# Exploring substitutions in a nanobody against NirD

The target was NirD, the small subunit of nitrite reductase from Glutamicibacter: MSTQIEEDTSEATLSLEPLCRSAELERGWGEALWLETTQLALFRTEEDAFFATSHHCPTSGAKVMARGILGDTVVDGDSVATVACPLHKEVYRLDTGECLNADSLPLPVQRLMEIEGQLWMEQIK

The starting binder was a nanobody (VHH): DVQLQASGGGSVQAGGSLRLSCVASQNLSTDVEMGWYRQVPGSQRERVALIFRRVKLIAGSVEGRFTISRDNAKNSIYLQMNNLKPEDSAVYYCRADVGGTYWGQGTQVTVSS

In silico complex, binder last:
Amino acid sequence: MSTQIEEDTSEATLSLEPLCRSAELERGWGEALWLETTQLALFRTEEDAFFATSHHCPTSGAKVMARGILGDTVVDGDSVATVACPLHKEVYRLDTGECLNADSLPLPVQRLMEIEGQLWMEQIK
Amino acid sequence: DVQLQASGGGSVQAGGSLRLSCVASQNLSTDVEMGWYRQVPGSQRERVALIFRRVKLIAGSVEGRFTISRDNAKNSIYLQMNNLKPEDSAVYYCRADVGGTYWGQGTQVTVSS
Repeated sequence: MSTQIEEDTSEATLSLEPLCRSAELERGWGEALWLETTQLALFRTEEDAFFATSHHCPTSGAKVMARGILGDTVVDGDSVATVACPLHKEVYRLDTGECLNADSLPLPVQRLMEIEGQLWMEQIK
Repeated sequence: DVQLQASGGGSVQAGGSLRLSCVASQNLSTDVEMGWYRQVPGSQRERVALIFRRVKLIAGSVEGRFTISRDNAKNSIYLQMNNLKPEDSAVYYCRADVGGTYWGQGTQVTVSS
């Protein structure tokens, strides 16, 4: 077992799940993804940041987040990527999942790593 | 070189189902990205579904209607197409990415109203 990043410093069981190549995602759009039985939405921003979220909208429960509308806004002086639910336009920050314009539960979200064109997600337990 | 043989296309009325099969000429691991694409004359091929290890990507236009699966013992992937619509009519191609990109010969799907 080896490497950089890869081989040596690990917490007890660092688990990284390879998803797909970054080139499979169009900038500014989302895609629905199944990871075994889990339904996710995968996003590529215009700035080439990649995020996985729940496919379920936290407000309605509908499986629609892959069709969410990407955007950005300024929070405390920093630009923050966002996604809006296509049904009722609840806007969620992609770094924290917090809803910015409604009283909603947060959207589960994880920023993905891109290594040599491959997207990786930390194992969700 | 990998050869891919797609089959299972045909004609069906709207609302019907078809199952496409793609058999690879050699044993492919789950680390090989495979998928289904479709093309209507005059348009570019579009990805319908992709499978890679434990991941499946499904195009929004077919989400909830189409399912991709893989059987490594048979060197095959499948596309189960339910609730078919006329706009699903196209030539369907399978693709594998293993040291290079390989395409099957395609199978015609025709959905009548």

The site consisted mostly of strands and loops, where the target's acidic E17, E24, E26, E31 and E36 lay among nonpolar P18, L19, C20, W29, L33 and W34. The binder's CDR2 ran alongside a target strand, with R54, K56 and I58 making backbone hydrogen bonds to the target's E36, W34 and A32, respectively.

All structures and binding effects here were computed, not measured, and may be mistaken. Residues are numbered sequentially along each chain, without an antibody scheme. Substitutions always belong to the binder, and each candidate was compared with the parent sequence, the best design up to that point.

## 1. L50I and R53F

The read on L50I with R53F was a large predicted loss in affinity. In the parent sequence, these CDR2 residues rested against the target's E24 and P18, respectively. The candidate could not be placed reliably on NirD, so its contacts offered no explanation.

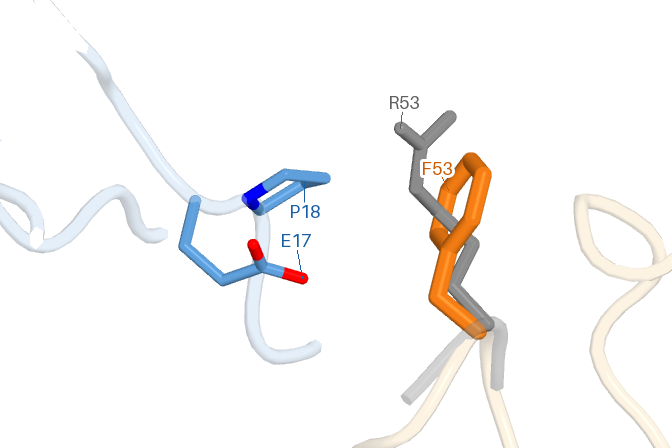
R53F overlaid on the parent pose near target E17 and P18, with the old side chain gray, the new one orange and target residues blue. Dashes in these pictures mark polar contacts in a single prediction; a bond that most other predictions lack is treated as absent in the text.

## 2. V55W and I58H

When V55W and I58H entered CDR2, predicted binding declined sharply. V55 had nestled against target L19 and L33, while I58 had bonded to the backbone of target A32. No dependable pose emerged. Tryptophan may have been too bulky for the valine's space, though the histidine could also have contributed.

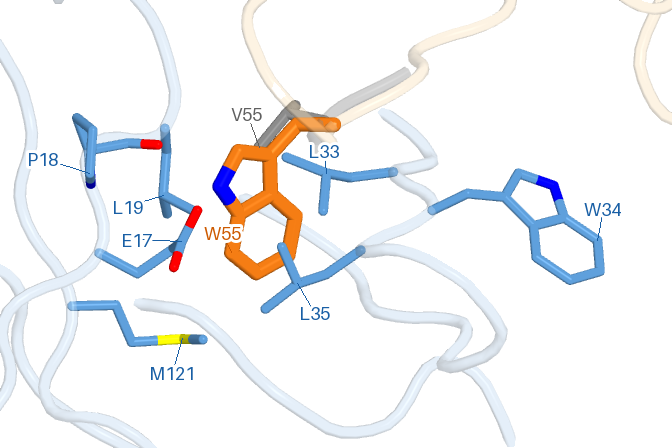
V55W overlaid on the parent pose near target L19, L33 and L35.

## 3. F52W and A59G

For F52W with A59G, the computed verdict was a large loss. In CDR2, F52 had covered target P18, L19 and Q118, while A59 had only grazed target E31. The new binding geometry was uncertain, leaving a larger ring and a more flexible backbone as possible causes.

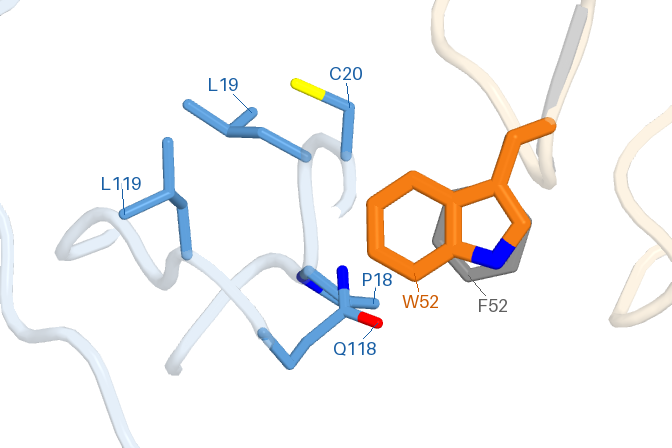
F52W overlaid on the parent pose near target P18, L19 and Q118.

## 4. L57F and D97T

Should the binder carry L57F and D97T, the prediction went, its affinity would fall steeply. L57 had sat against target C20 and L33, and D97 in CDR3 had formed a salt bridge with target R21. No convincing complex was found. Threonine could not preserve that charge pair, and phenylalanine may have crowded the leucine's niche.

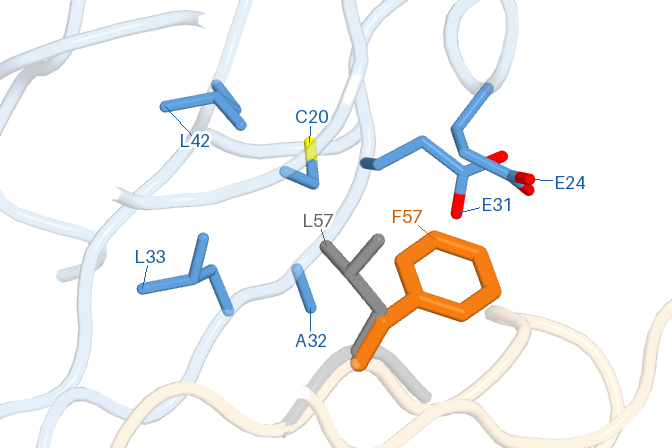
L57F overlaid on the parent pose near target C20, E31 and L33.

## 5. F52Y, R53K and R54P

With F52Y, R53K and R54P, the binder was expected to bind far less tightly. F52 and R53 had touched target P18, and R54 had formed salt bridges with target E17 and E36. The candidate's placement was unresolved, but proline lacks both a positive charge and a backbone NH, so it plausibly disrupted this end of CDR2.

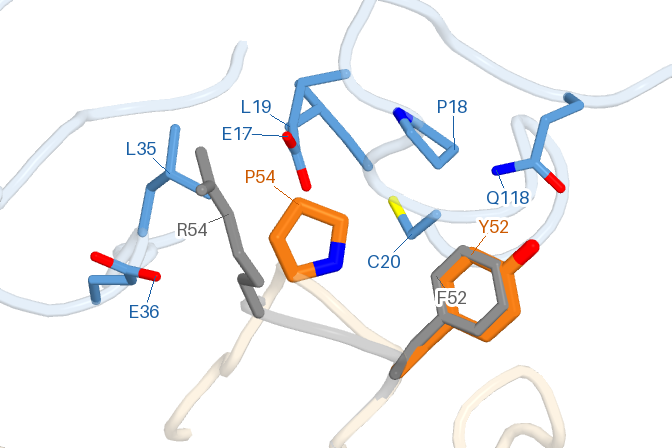
R54P and F52Y overlaid on the parent pose near target E17, P18 and E36.

## 6. K56M, A59R and R95K

As for K56M, A59R and R95K, the binder was predicted to hold the target more tightly. M56 kept the backbone bond to target W34 and added packing against it, as suits a flexible, nonpolar side chain beside an aromatic ring. R59 reached target E26 to form a salt bridge.

In CDR3, R95 had stood near the like charge of target R21, whereas K95 paired with target E24. The binder's E63 also gained contact with target A32. Any of these changes could have helped, and all three substitutions entered the parent sequence.

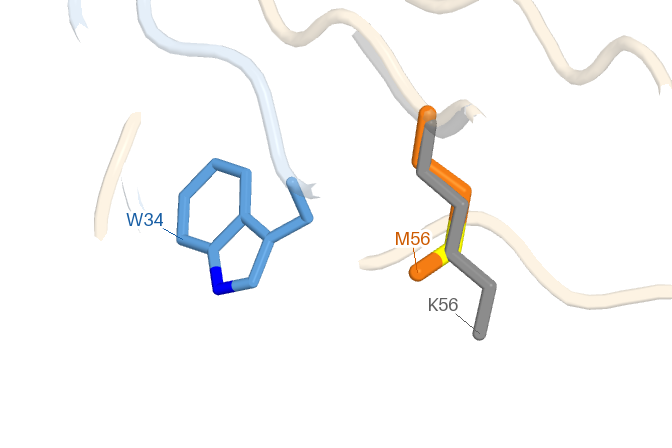
K56M beside target W34.

## 7. F52Y, R54Y and I58L

The read on F52Y, R54Y and I58L was a predicted loss in affinity. Y52 touched target P18 but no longer L19, and L58 preserved the backbone bond to target A32. Y54 hydrogen-bonded to target E17 but gave up the salt bridges to E17 and E36, suggesting that charge mattered there. Elsewhere, binder V55 lost target L33, and binder K95 lost its pairing with target E24.

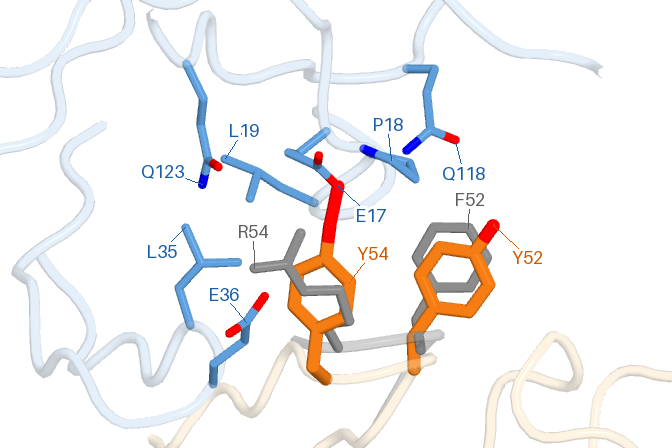
R54Y and F52Y near target E17, P18, L19 and E36.

## 8. L57W and I58Q

When L57W and I58Q were introduced, modelled binding dropped steeply, and no trustworthy pose remained. The original residues had supplied packing against target C20 and L33 and a backbone bond to target A32. As with phenylalanine earlier, a ring at binder position 57 may have fitted poorly, although neither was tested alone.

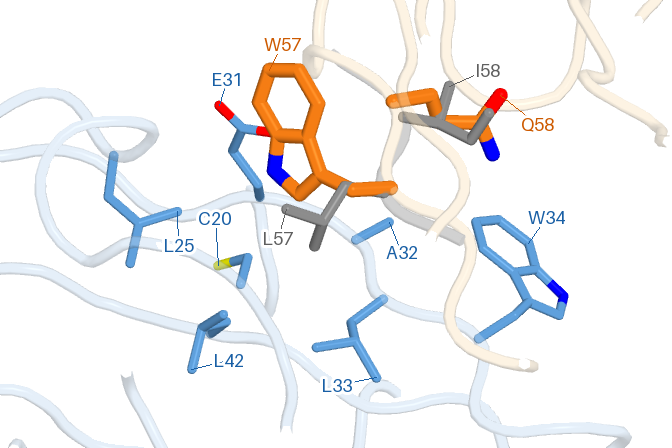
L57W and I58Q overlaid on the parent pose near target C20, A32 and L33.

## 9. R54I, V55D and R59K

For R54I, V55D and R59K, the computed verdict was a heavy loss. The arginines had paired with target E17, E36 and E26, and V55 had lain against target L19 and L33. Without a reliable complex, the causes could only be inferred: isoleucine removed a complementary charge, and aspartate brought a negative one to a nonpolar patch.

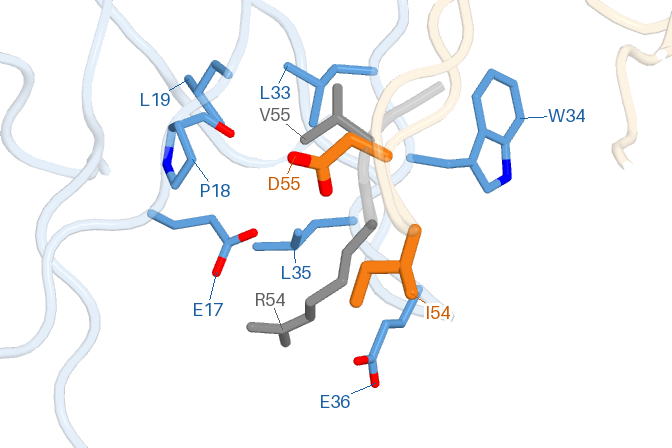
R54I and V55D overlaid on the parent pose near target E17, L19, L33 and E36.

## 10. R54K and R59H

Were the binder to carry R54K and R59H, its affinity was predicted to rise. K54 retained the salt bridge and backbone bond to target E36 but let go of E17 and L35. H59 replaced the salt bridge to target E26 with a hydrogen bond, settled against target W29 and E31, and made a hydrogen bond involving backbone with E31.

In the binder's framework, G60 gained a backbone bond to target G30, S61 met target W29, and E63 leaned on target R67. The compact histidine may have let this stretch lie closer, though its effect was not isolated. Both substitutions were carried forward.

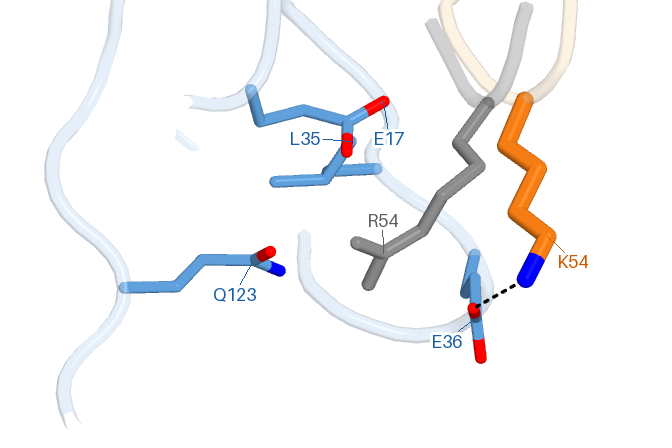
R54K near target E17, L35 and E36.

## 11. M56G and L57R

With M56G and L57R, binding was expected to be much weaker. M56 had lain against target W34, and L57 against target C20 and L33. The candidate found no well-defined position, perhaps because glycine stripped away packing and loosened the strand while arginine put a charge against nonpolar residues.

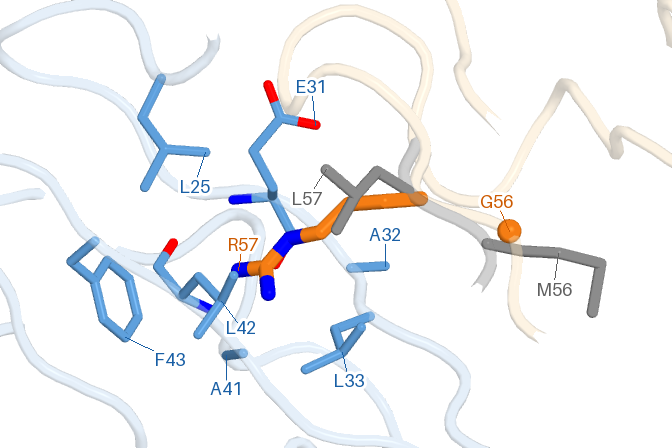
L57R and M56G overlaid on the parent pose near target E31, A32 and L33.

## 12. H59V and K95N

As for H59V with K95N, the prediction was far looser binding. H59 had engaged target E26, W29 and E31, whereas K95 by now only brushed target E24. The new arrangement was unclear, but valine's side chain cannot hydrogen-bond, which may have accounted for part of the loss.

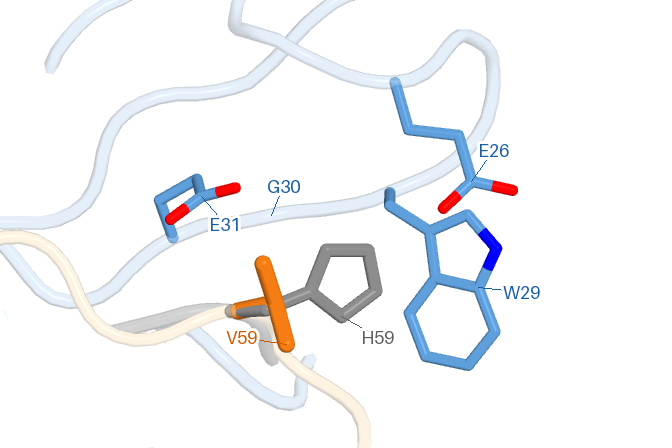
H59V overlaid on the parent pose near target E26, W29 and E31.

## 13. M56Y and L57Y

The read on M56Y with L57Y was a large drop in predicted affinity, with no credible pose. Rigid rings replaced the side chains that had fitted against target W34, C20 and L33. They may have obstructed the close approach needed for backbone pairing.

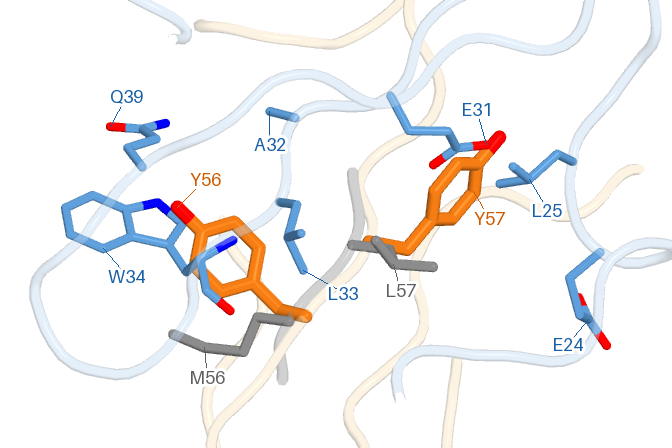
M56Y and L57Y overlaid on the parent pose near target E31, L33 and W34.

## 14. M56I and K95F

When M56I and K95F were introduced, predicted binding declined. Like methionine, I56 touched target W34 and bonded to its backbone. F95 made no lasting contact, where lysine had skimmed target E24. These small differences did not clearly explain the result, although removing a positive charge near an acidic surface may have mattered.

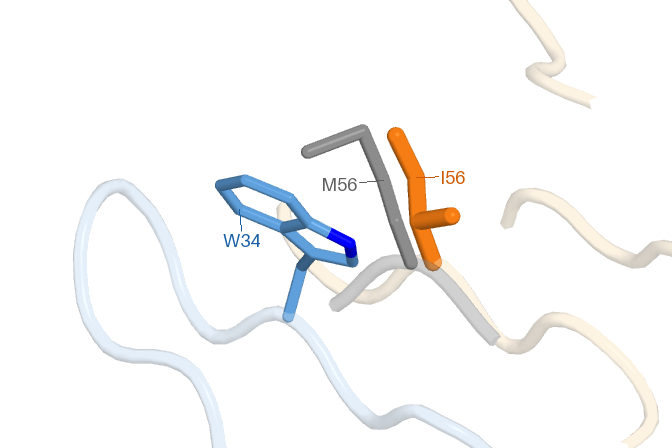
M56I beside target W34.

## 15. F52L and R53K

For F52L with R53K, the computed verdict was a large loss. L52 kept the contact with target P18, K53 met P18 more fully than arginine had, and binder K54 gained packing against target E17. Farther along CDR2, however, H59 lost its hydrogen bonds to target E26 and E31 and its contact with W29. The local contacts did not explain the loss, which may have reflected a shift along the strand.

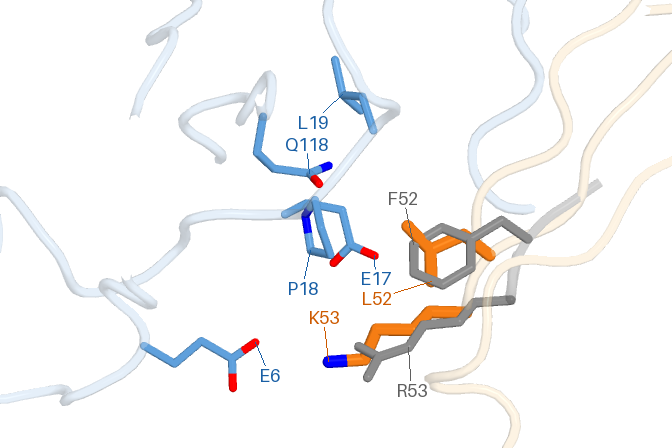
F52L and R53K near target E17, P18 and L19.

## 16. L50F and F52H

Should the binder carry L50F and F52H, the prediction went, its affinity would rise. F50 kept leucine's contact with target E24 and also reached C20, while H52 left target P18 and found no stable partner. Binder K54 gained a salt bridge to target E17 and packing against E17 and L35. The broader ring at position 50 and the better-seated lysine may have outweighed the lost contact. Both substitutions joined the parent sequence.

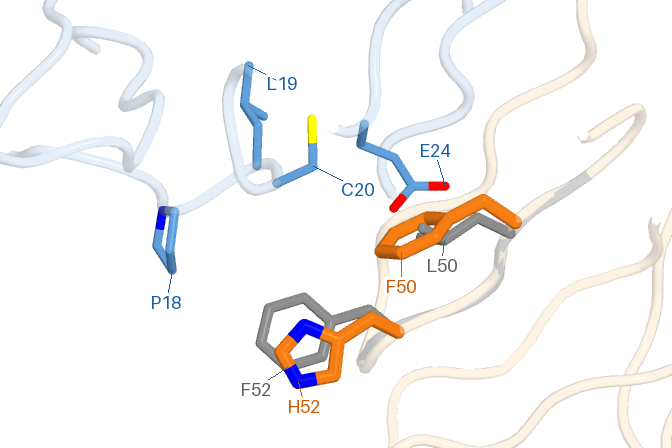
L50F and F52H near target P18, C20 and E24.

## 17. K54R, M56I and H59A

With K54R, M56I and H59A, the binder was expected to bind far less tightly. R54 kept the salt bridges to target E17 and E36 but lost the backbone bond to E36, while I56 preserved the contacts with target W34. A59 lost histidine's hold on target E26, W29 and E31, and the framework contacts gained in candidate 10 disappeared. This suggested, without proving, that H59 supported the neighboring stretch.

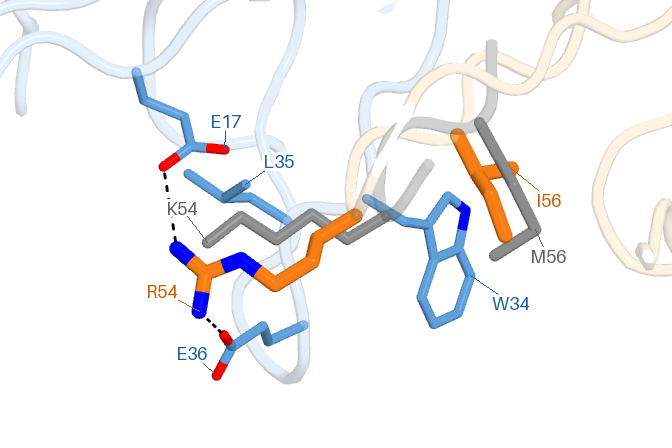
K54R and M56I near target E17, W34 and E36.

## The final design and what the predictions favored

Candidate 16 was the best overall: DVQLQASGGGSVQAGGSLRLSCVASQNLSTDVEMGWYRQVPGSQRERVAFIHRKVMLIHGSVEGRFTISRDNAKNSIYLQMNNLKPEDSAVYYCKADVGGTYWGQGTQVTVSS

It carried L50F, F52H, R54K, K56M, A59H and R95K relative to the start. Its predicted binding was far better than the starting design's, and its interface was modelled with confidence.

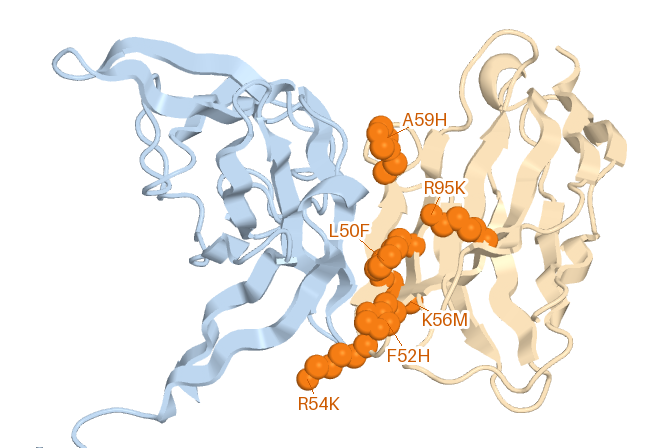
The final complex, with NirD pale blue, the binder pale orange and side chains that differ from the start shown as orange spheres.

The predictions favored a binder that paired its backbone at positions 54, 56, 58 and 60 with target E36, W34, A32 and G30. Along that stretch, they preferred a positive charge at 54 for target E17 and E36, a small nonpolar residue at 55 for target L19, and methionine at 56 for target W34. Leucine at 57 suited target C20 and L33, and histidine at 59 suited target E26, W29 and E31.

Nearby, binder F50 covered target C20 and E24, while position 52 needed no lasting contact. The binder's E33, R47 and E63, never varied, supplied opposite charges to target R21, the E24/E31 pair and R67, respectively.

The predictions disfavored candidates with aromatic or charged residues at 55 or 57, uncharged residues at 54 or 95, or valine or alanine in place of H59. Because every candidate combined substitutions, these preferences remain inferences about individual positions.